Side-chain swaps in a nanobody against a molybdopterin synthase subunit

The starting design is a 112-residue nanobody that has no settled position on its target, the small subunit of molybdopterin synthase from an unclassified Candidatus Bathyarchaeota archaeon. All structures and outcomes here come from comparing computer-predicted complexes, not from measurement.

Target: MFDLRVKVKAYATIRDAIGASVEVRLHEGASVKDLLNELTRSHGKSSSERVLDQSGGLLPYVKLLVNGRDIDLLNRLETKLKDGDEVALFPPVGGG

Starting nanobody: EVQLVESGGGLVQAGGSLRLSCVASGINMGDLAIAWYRQPPGNERDWVATIFGELKFYADSVKGRFTVSRDNAKNTLYLQMNSLEPEDTATYYCWDSDHRIWGQGTLVTVSS

Backbone model:
């Protein structure tokens, strides 16, 4: 039933929460938002708090690339995923 | 104000090389996910390459021929283009994902 396998590479503090690389299985037609929801479900609240705000949107300054392409130039959270896609997640650069 | 200015485009024969520059002002280039796009005549802008920190990503059509790099001291992004083909003819733009701005573009023409 799940026809998409997406590799998620996480960096810095997001890596600490979900691991450096995780494969996520999604339904055909799944979006970036569906991917983020699945990561939250499989890794719990501590993972979601490093990626998502309370409304389910991407936290400010968190970068998400699909095959190296910034989702801001695609359809953001509605960007559709394909089998074999690679998603990179980065927390804010710098720190306090 | 934040600006990106591309340069280095020109006319080159197939098989040749060019290096494009994208100079940033008003921002620190080192903190950005910045990308090169190109718009062939009569077509939409296509993604070419992205750099974020030390990570580099390339479109399949340019892998092995193009290299993206950054010189933070000069606040400049580079695109080294080797083994150019007529199909690489386009206006090349840099894109700053954080400020959602484009540069003005630099034209590359590859003659056969």
């Amino acid at each position: 039933m799940f026809d998409l396998r997406v590799k998620v590479k996480a960096y810095a503090t997001i890596r600490d929460a979900i691991g450096a690389s995780v494969e996520v299985r999604l339904h055909e037609g799944a979006s970036v938002k569906d991917l983020l929801n699945e990561l939250t479900r499989s890794h719990g609240k501590s993972s979601s708090e490093r990626v998502l705000d309370q409304s389910g949107g991407l936290l400010p300054y968190v970068k998400l690339l699909v095959n190296g392409r910034d989702i801001d130039l695609l359809n953001r959270l509605e960007t559709k995923l394909k089998d074999g896609d690679e998603v990179a997640l980065f927390p804010p650069v710098g720190g306090g | 104000e934040v600006q990106l200015v591309e340069s280095g485009g020109g006319l080159v024969q197939a098989g040749g090389s060019l290096r494009l520059s994208c100079v940033a002002s008003g921002i620190n280039m080192g903190d950005l996910a910045i990308a090169w796009y190109r718009q062939p005549p009569g077509n939409e802008r296509d993604w070419v390459a992205t750099i974020f920190g030390e990570l580099k990503f390339y479109a399949d059509s340019v892998k092995g021929r193009f290299t993206v790099s950054r010189d933070n001291a000069k606040n400049t992004l580079y695109l080294q283009m080797n083994s150019l083909e007529p199909e690489d003819t386009a206006t090349y733009y840099c894109w700053d994902s954080d400020h959602r701005i484009w540069g003005q573009g630099t034209l590359v023409t590859v003659s056969s």

Residues are numbered sequentially along each chain, not by an antibody scheme. Every swap is in the nanobody, and each variant is compared with the parent sequence, the best design so far.

What happens with Ser97→Gly and Arg100→Asn, at two CDR3 positions with no known contacts? Prediction: The variant ranks worse. Its placement stays uncertain, so no contact explains why.

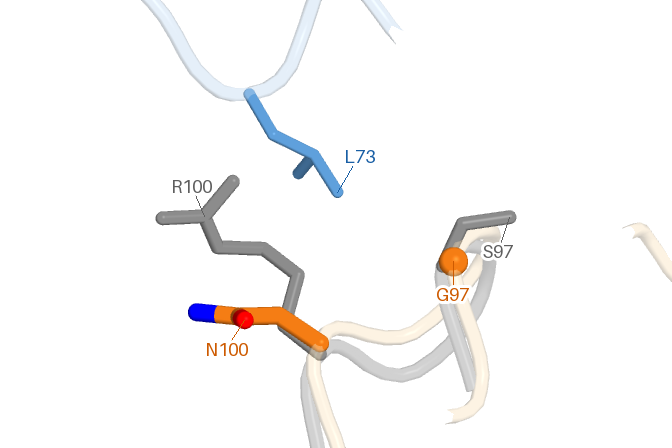
Ser97→Gly and Arg100→Asn near target Leu73, with the old binder overlaid on the new pose, old side chains gray, new ones orange and target residues blue. Only one of the repeated predictions is pictured each time, with dashes for its possible hydrogen bonds; the description keeps to bonds found in a majority of the models.

What does removing a charge from CDR1 with Asp31→Thr do? Prediction: The swap is predicted to be neutral. The nanobody still finds no definite position, and the swap is not kept.

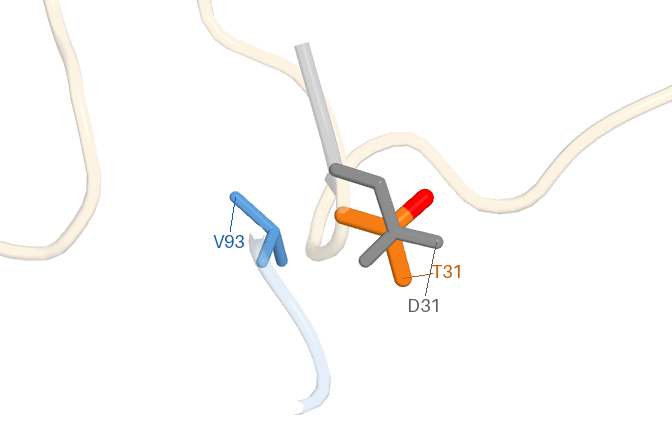
Asp31→Thr with target Val93.

How does Ser97→Gly fare alone? Prediction: It ranks about level and is not kept, although Gly97 is modelled making a backbone hydrogen bond to target Lys63. This suggests that the earlier pair suffered from Arg100→Asn, alone or in combination.

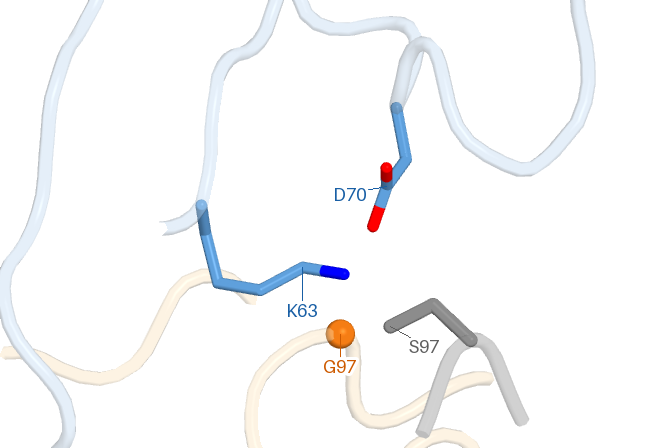
Ser97→Gly with target Lys63 and Asp70.

What if CDR2 trades a hydroxyl and a ring for aliphatic side chains, through Thr50→Leu and Phe52→Ile? Prediction: The pair is expected to hurt. With no reliable complex before or after, the cause is unclear.

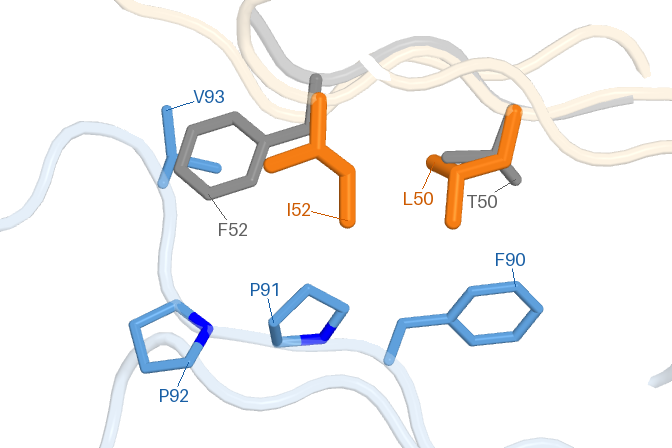
Thr50→Leu and Phe52→Ile near target Phe90 to Val93, with the old binder overlaid on the new pose.

And Thr50→Asn with Phe52→Leu, which leaves position 50 polar? Prediction: This variant also ranks worse and remains unplaced. Both pairs remove the Phe52 ring, but neither separates that loss from the change at 50.

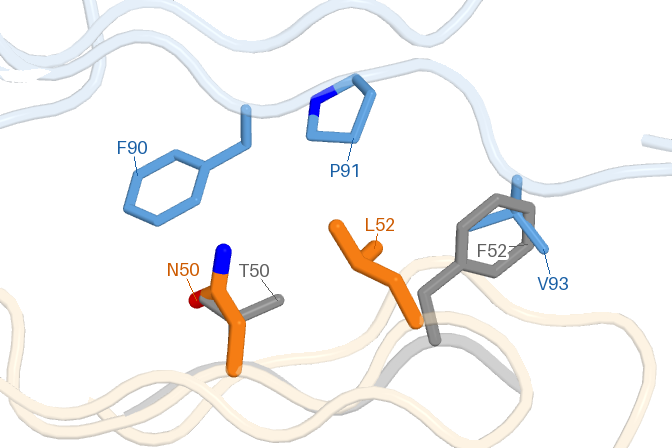
Thr50→Asn and Phe52→Leu near target Phe90, Pro91 and Val93, with the old binder overlaid on the new pose.

What follows from Phe57→Gly, which deletes a CDR2 side chain? Prediction: The swap is predicted to be harmful. Bulk may matter here, though no dependable contacts show it.

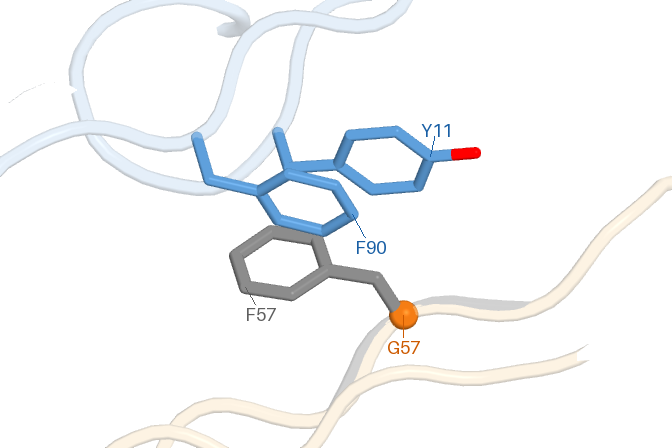
Phe57→Gly near target Tyr11 and Phe90, with the old binder overlaid on the new pose.

What about replacing two aromatics, with Phe57→Ile in CDR2 and Trp95→Met in CDR3? Prediction: The variant ranks worse. Its position is unresolved, and either swap could be responsible.

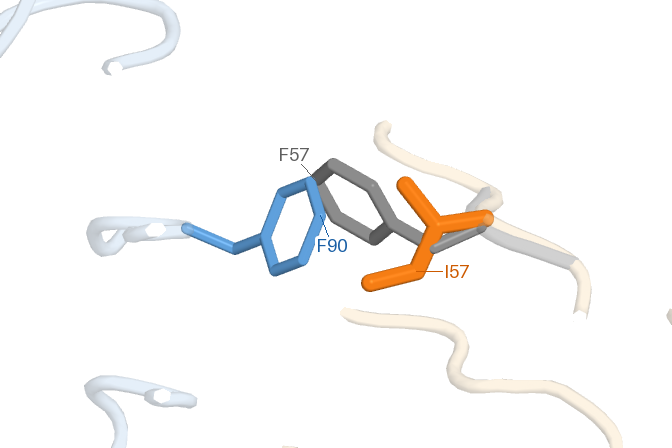
Phe57→Ile near target Phe90, with the old binder overlaid on the new pose.

How does CDR3 respond to Trp95→Leu with Asp98→Asn, which remove an indole and a charge? Prediction: Together they are predicted to be harmless, but they yield no clear binding mode and are not kept.

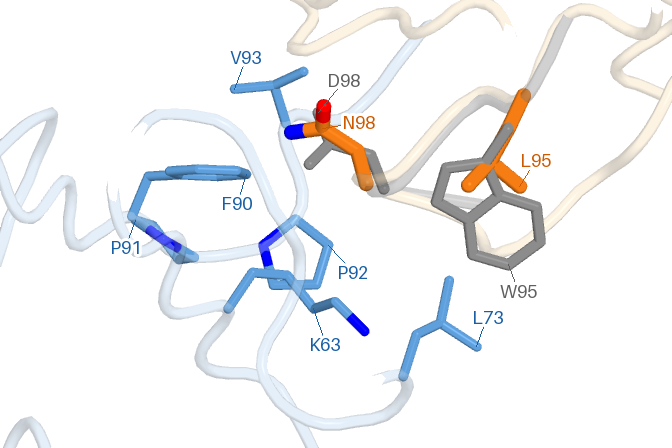
Trp95→Leu and Asp98→Asn near target Lys63, Leu73 and Phe90 to Val93, with the old binder overlaid on the new pose.

What does the smaller ring of Trp95→Phe do? Prediction: It is expected to hurt. The nanobody stays unplaced, leaving unexplained why the leucine-containing pair fared better.

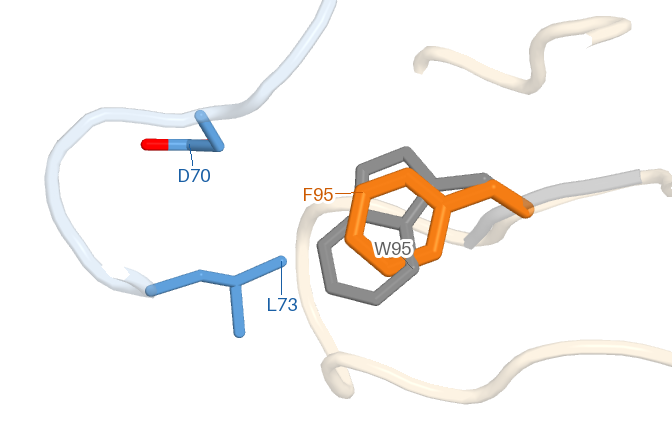
Trp95→Phe near target Asp70 and Leu73, with the old binder overlaid on the new pose.

What comes of Ser97→Tyr, a large ring in place of a small side chain? Prediction: The swap is predicted to be deleterious. Since glycine is tolerated, space may be limited, but the docking is too uncertain to confirm this.

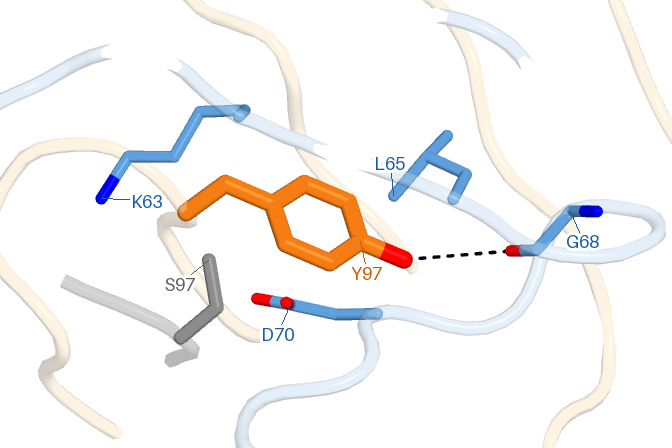
Ser97→Tyr with target Lys63, Leu65, Gly68 and Asp70.

What is the effect of Phe57→Trp, which enlarges a CDR2 aromatic with no established partners? Prediction: The variant ranks far better and becomes the parent sequence. The complex is now well defined, with Trp57 lying against target Leu65, Asn67 and Gly68 and hydrogen bonding to Glu86. The indole offers a broad face and an NH donor, a combination that phenylalanine, isoleucine and glycine lack, and this probably anchors the nanobody.

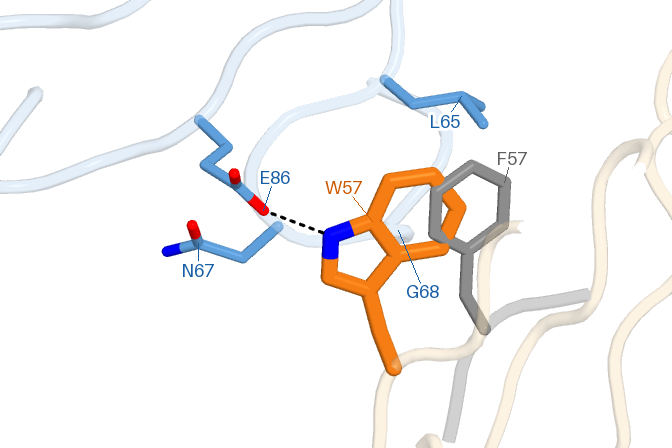
Phe57→Trp with target Leu65, Asn67, Gly68 and Glu86.

In this parent, CDR3 Arg100 forms a salt bridge with target Asp72 while sitting near the like charges of Lys63 and Arg76. What does Arg100→Lys do? Prediction: It is expected to hurt, so arginine stays. Lys100 pairs with both target Asp70 and Asp72, and binder Asp98 gains a salt bridge to Lys63 and touches Val93. However, binder Ser97 loses its backbone bond to Lys63, Asp98 leaves Pro92, and Leu32 leaves Val93. The loop's shift may cost more than the extra salt bridges return.

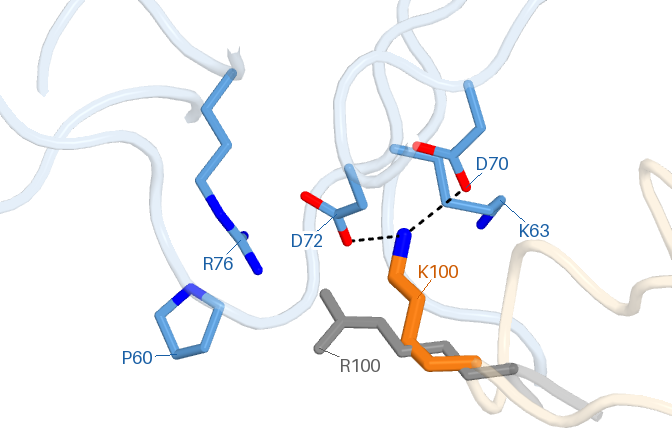
Arg100→Lys with target Lys63, Asp70, Asp72 and Arg76.

Binder Ser97 hydrogen bonds to target Asp70 and, through the backbone, to Lys63. What happens with Ser97→Asn? Prediction: The variant ranks worse. Asn97 keeps both bonds and presses against Asp70, while binder Asp98 adds a backbone bond to Lys63. These contacts do not explain the decline, though crowding would fit the tyrosine result.

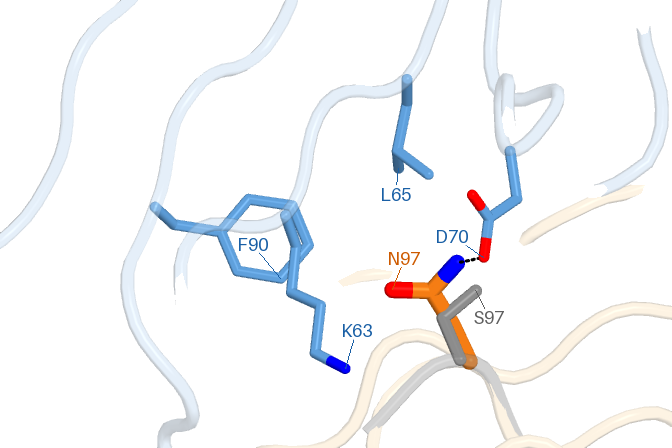
Ser97→Asn with target Lys63, Leu65, Asp70 and Phe90.

Next to Ser97, binder Asp98 touches target Pro92 and hydrogen bonds to the Val93 backbone. How do Ser97→Arg and Asp98→Tyr fare together? Prediction: They are predicted to be strongly deleterious, and the defined complex is lost. A long cation beside target Lys63, where larger residues have already fared poorly, is a plausible cause, but the swaps are not separated.

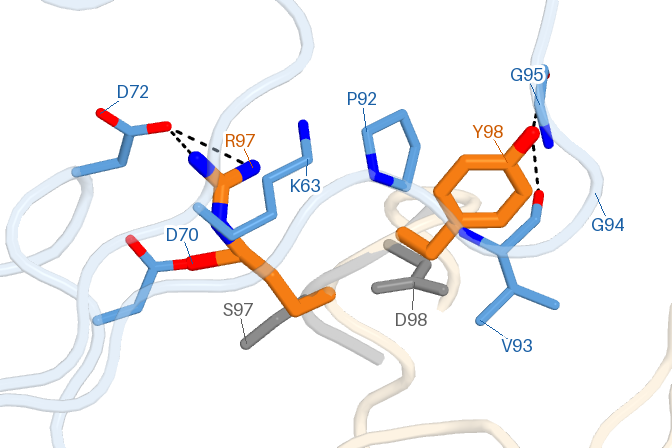
Ser97→Arg and Asp98→Tyr with target Lys63, Asp70, Pro92 and Val93.

CDR1 Ala33 touches target Phe90, and Asp98 still meets Pro92 and Val93. What results from Ala33→Leu with Asp98→Phe? Prediction: The pair is predicted to be beneficial and joins the parent sequence. Leu33 reaches target Lys63 and Leu65 as well as Phe90, and Phe98 rests against Lys63 and Val93. Asp98's hydrogen bond goes, as do the contacts of binder Leu32 with Val93, Thr50 with Gly68 and Phe52 with Tyr11. Covering more nonpolar surface, probably including the hydrocarbon stem of Lys63, seems to outweigh these losses, though neither swap can be credited alone.

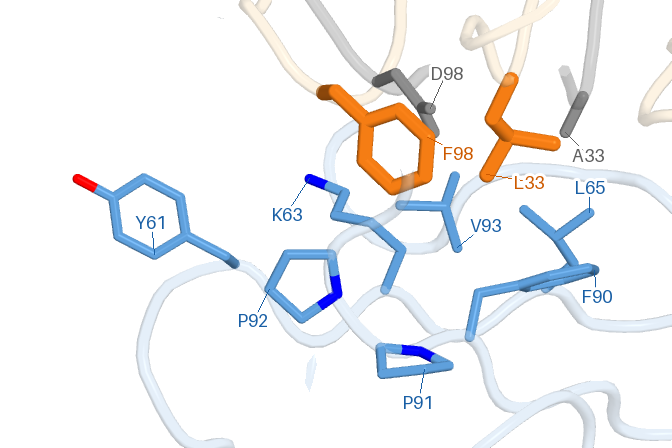
Ala33→Leu and Asp98→Phe with target Lys63, Leu65, Phe90 and Val93.

Here Ser97 still bonds to target Lys63 and Asp70, and Arg100 still pairs with Asp72. What do Ser97→Asn and Arg100→Lys do in combination? Prediction: The variant ranks far worse. Asn97 touches Asp70 but makes neither hydrogen bond, while Lys100 keeps the Asp72 bridge and remains near the positive Lys63. Each swap was unfavorable alone, and together they appear to undo the loop's polar attachment.

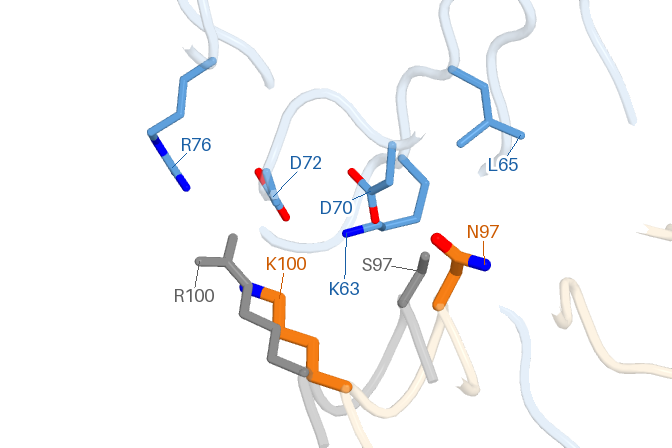
Ser97→Asn and Arg100→Lys with target Lys63, Asp70, Asp72 and Arg76.

CDR2 Leu55 lies against target Tyr11, and Phe98 against Lys63 and Val93. What about Leu55→Asp with Phe98→Tyr? Prediction: The pair is expected to help and is carried forward. Asp55 still touches Tyr11, now hydrogen bonds to it, and forms a salt bridge with target Lys9. Tyr98 keeps the ring's contacts, adds Pro92 and hydrogen bonds to the Pro91 backbone, while binder Phe52 regains Tyr11. Both swaps add polar partners without giving up packing, so either may contribute. Tyr98 is evidently acceptable here, which points toward Arg97 in the earlier collapse.

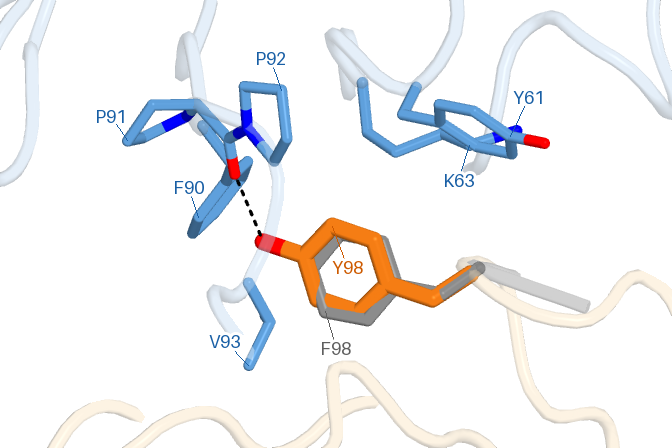
Phe98→Tyr with target Lys63, Pro91, Pro92 and Val93.

Binder Phe52 contacts target Tyr11 and Phe90, while Trp95 touches Leu73 and hydrogen bonds to Asp70. How do Phe52→Gln and Trp95→Phe fare? Prediction: They are predicted to be harmful. Gln52 keeps only Phe90 and Phe95 only Leu73, although binder Thr50 regains its touch on Gly68. Losing an aromatic contact and the indole's donor may both matter.

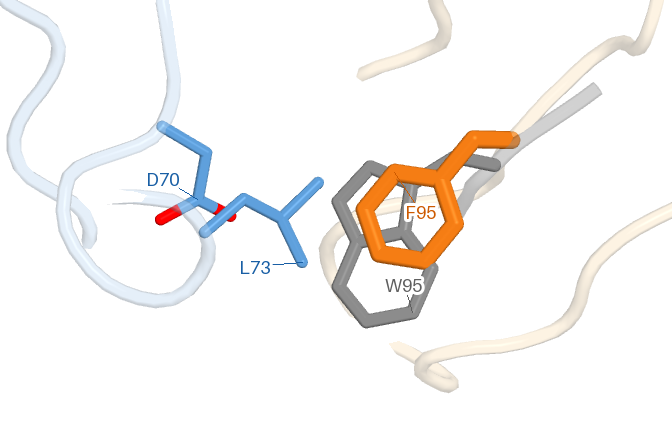
Trp95→Phe with target Asp70 and Leu73.

Asp55 engages target Lys9 and Tyr11, and Tyr98 spans Lys63 and Pro91 to Val93. What follows from Asp55→His with Tyr98→Asn? Prediction: The variant ranks worse. His55 merely touches Tyr11, Asn98 reaches only Val93, and binder Phe52 loses Tyr11, though Trp57 picks up Leu65 again. The lost salt bridge, hydrogen bonds and ring packing probably account for the decline between them.

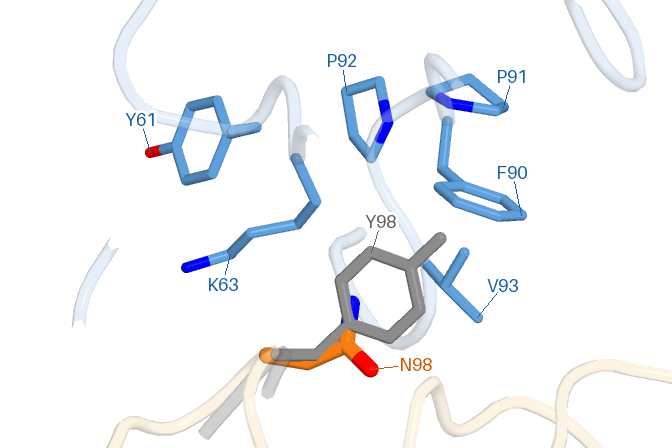
Tyr98→Asn with target Lys63, Pro91, Pro92 and Val93.

The best design overall carries Ala33→Leu, Leu55→Asp, Phe57→Trp and Asp98→Tyr. It ranks far better than the start, with a confidently predicted interface.

Final nanobody: EVQLVESGGGLVQAGGSLRLSCVASGINMGDLLIAWYRQPPGNERDWVATIFGEDKWYADSVKGRFTVSRDNAKNTLYLQMNSLEPEDTATYYCWDSYHRIWGQGTLVTVSS

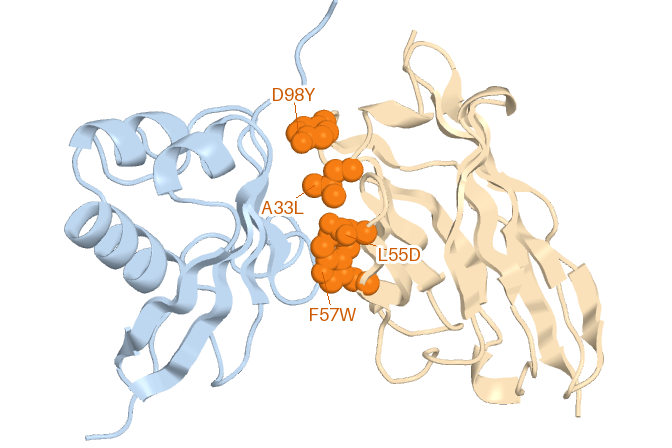
The final complex, with the target pale blue, the binder pale orange and side chains that differ from the start as orange spheres.

The predictions favor, above all, tryptophan at binder position 57, lying over target Asn67 and Gly68 and donating a hydrogen bond to Glu86. With support only from paired swaps, they also favor leucine at 33 against Lys63, Leu65 and Phe90, an acid at 55 for Lys9 and Tyr11, and an aromatic at 98, where tyrosine can reach the Pro91 backbone.

Among the original binder residues, they favor a small serine at 97 beside target Lys63 and Asp70, arginine at 100 for Asp72, tryptophan at 95 for Asp70 and Leu73, and, less directly, phenylalanine at 52 for Tyr11 and Phe90. The rest of the modelled interface comes from binder Asp31 on Val93, Trp47 and Thr50 bonding to the Gly68 backbone, and framework Tyr37 and Trp102 on Leu73.

The changes they suggest avoiding are enlarging position 97, replacing Arg100 even with lysine, putting phenylalanine at 95, and removing the rings at 52, 57 or 98.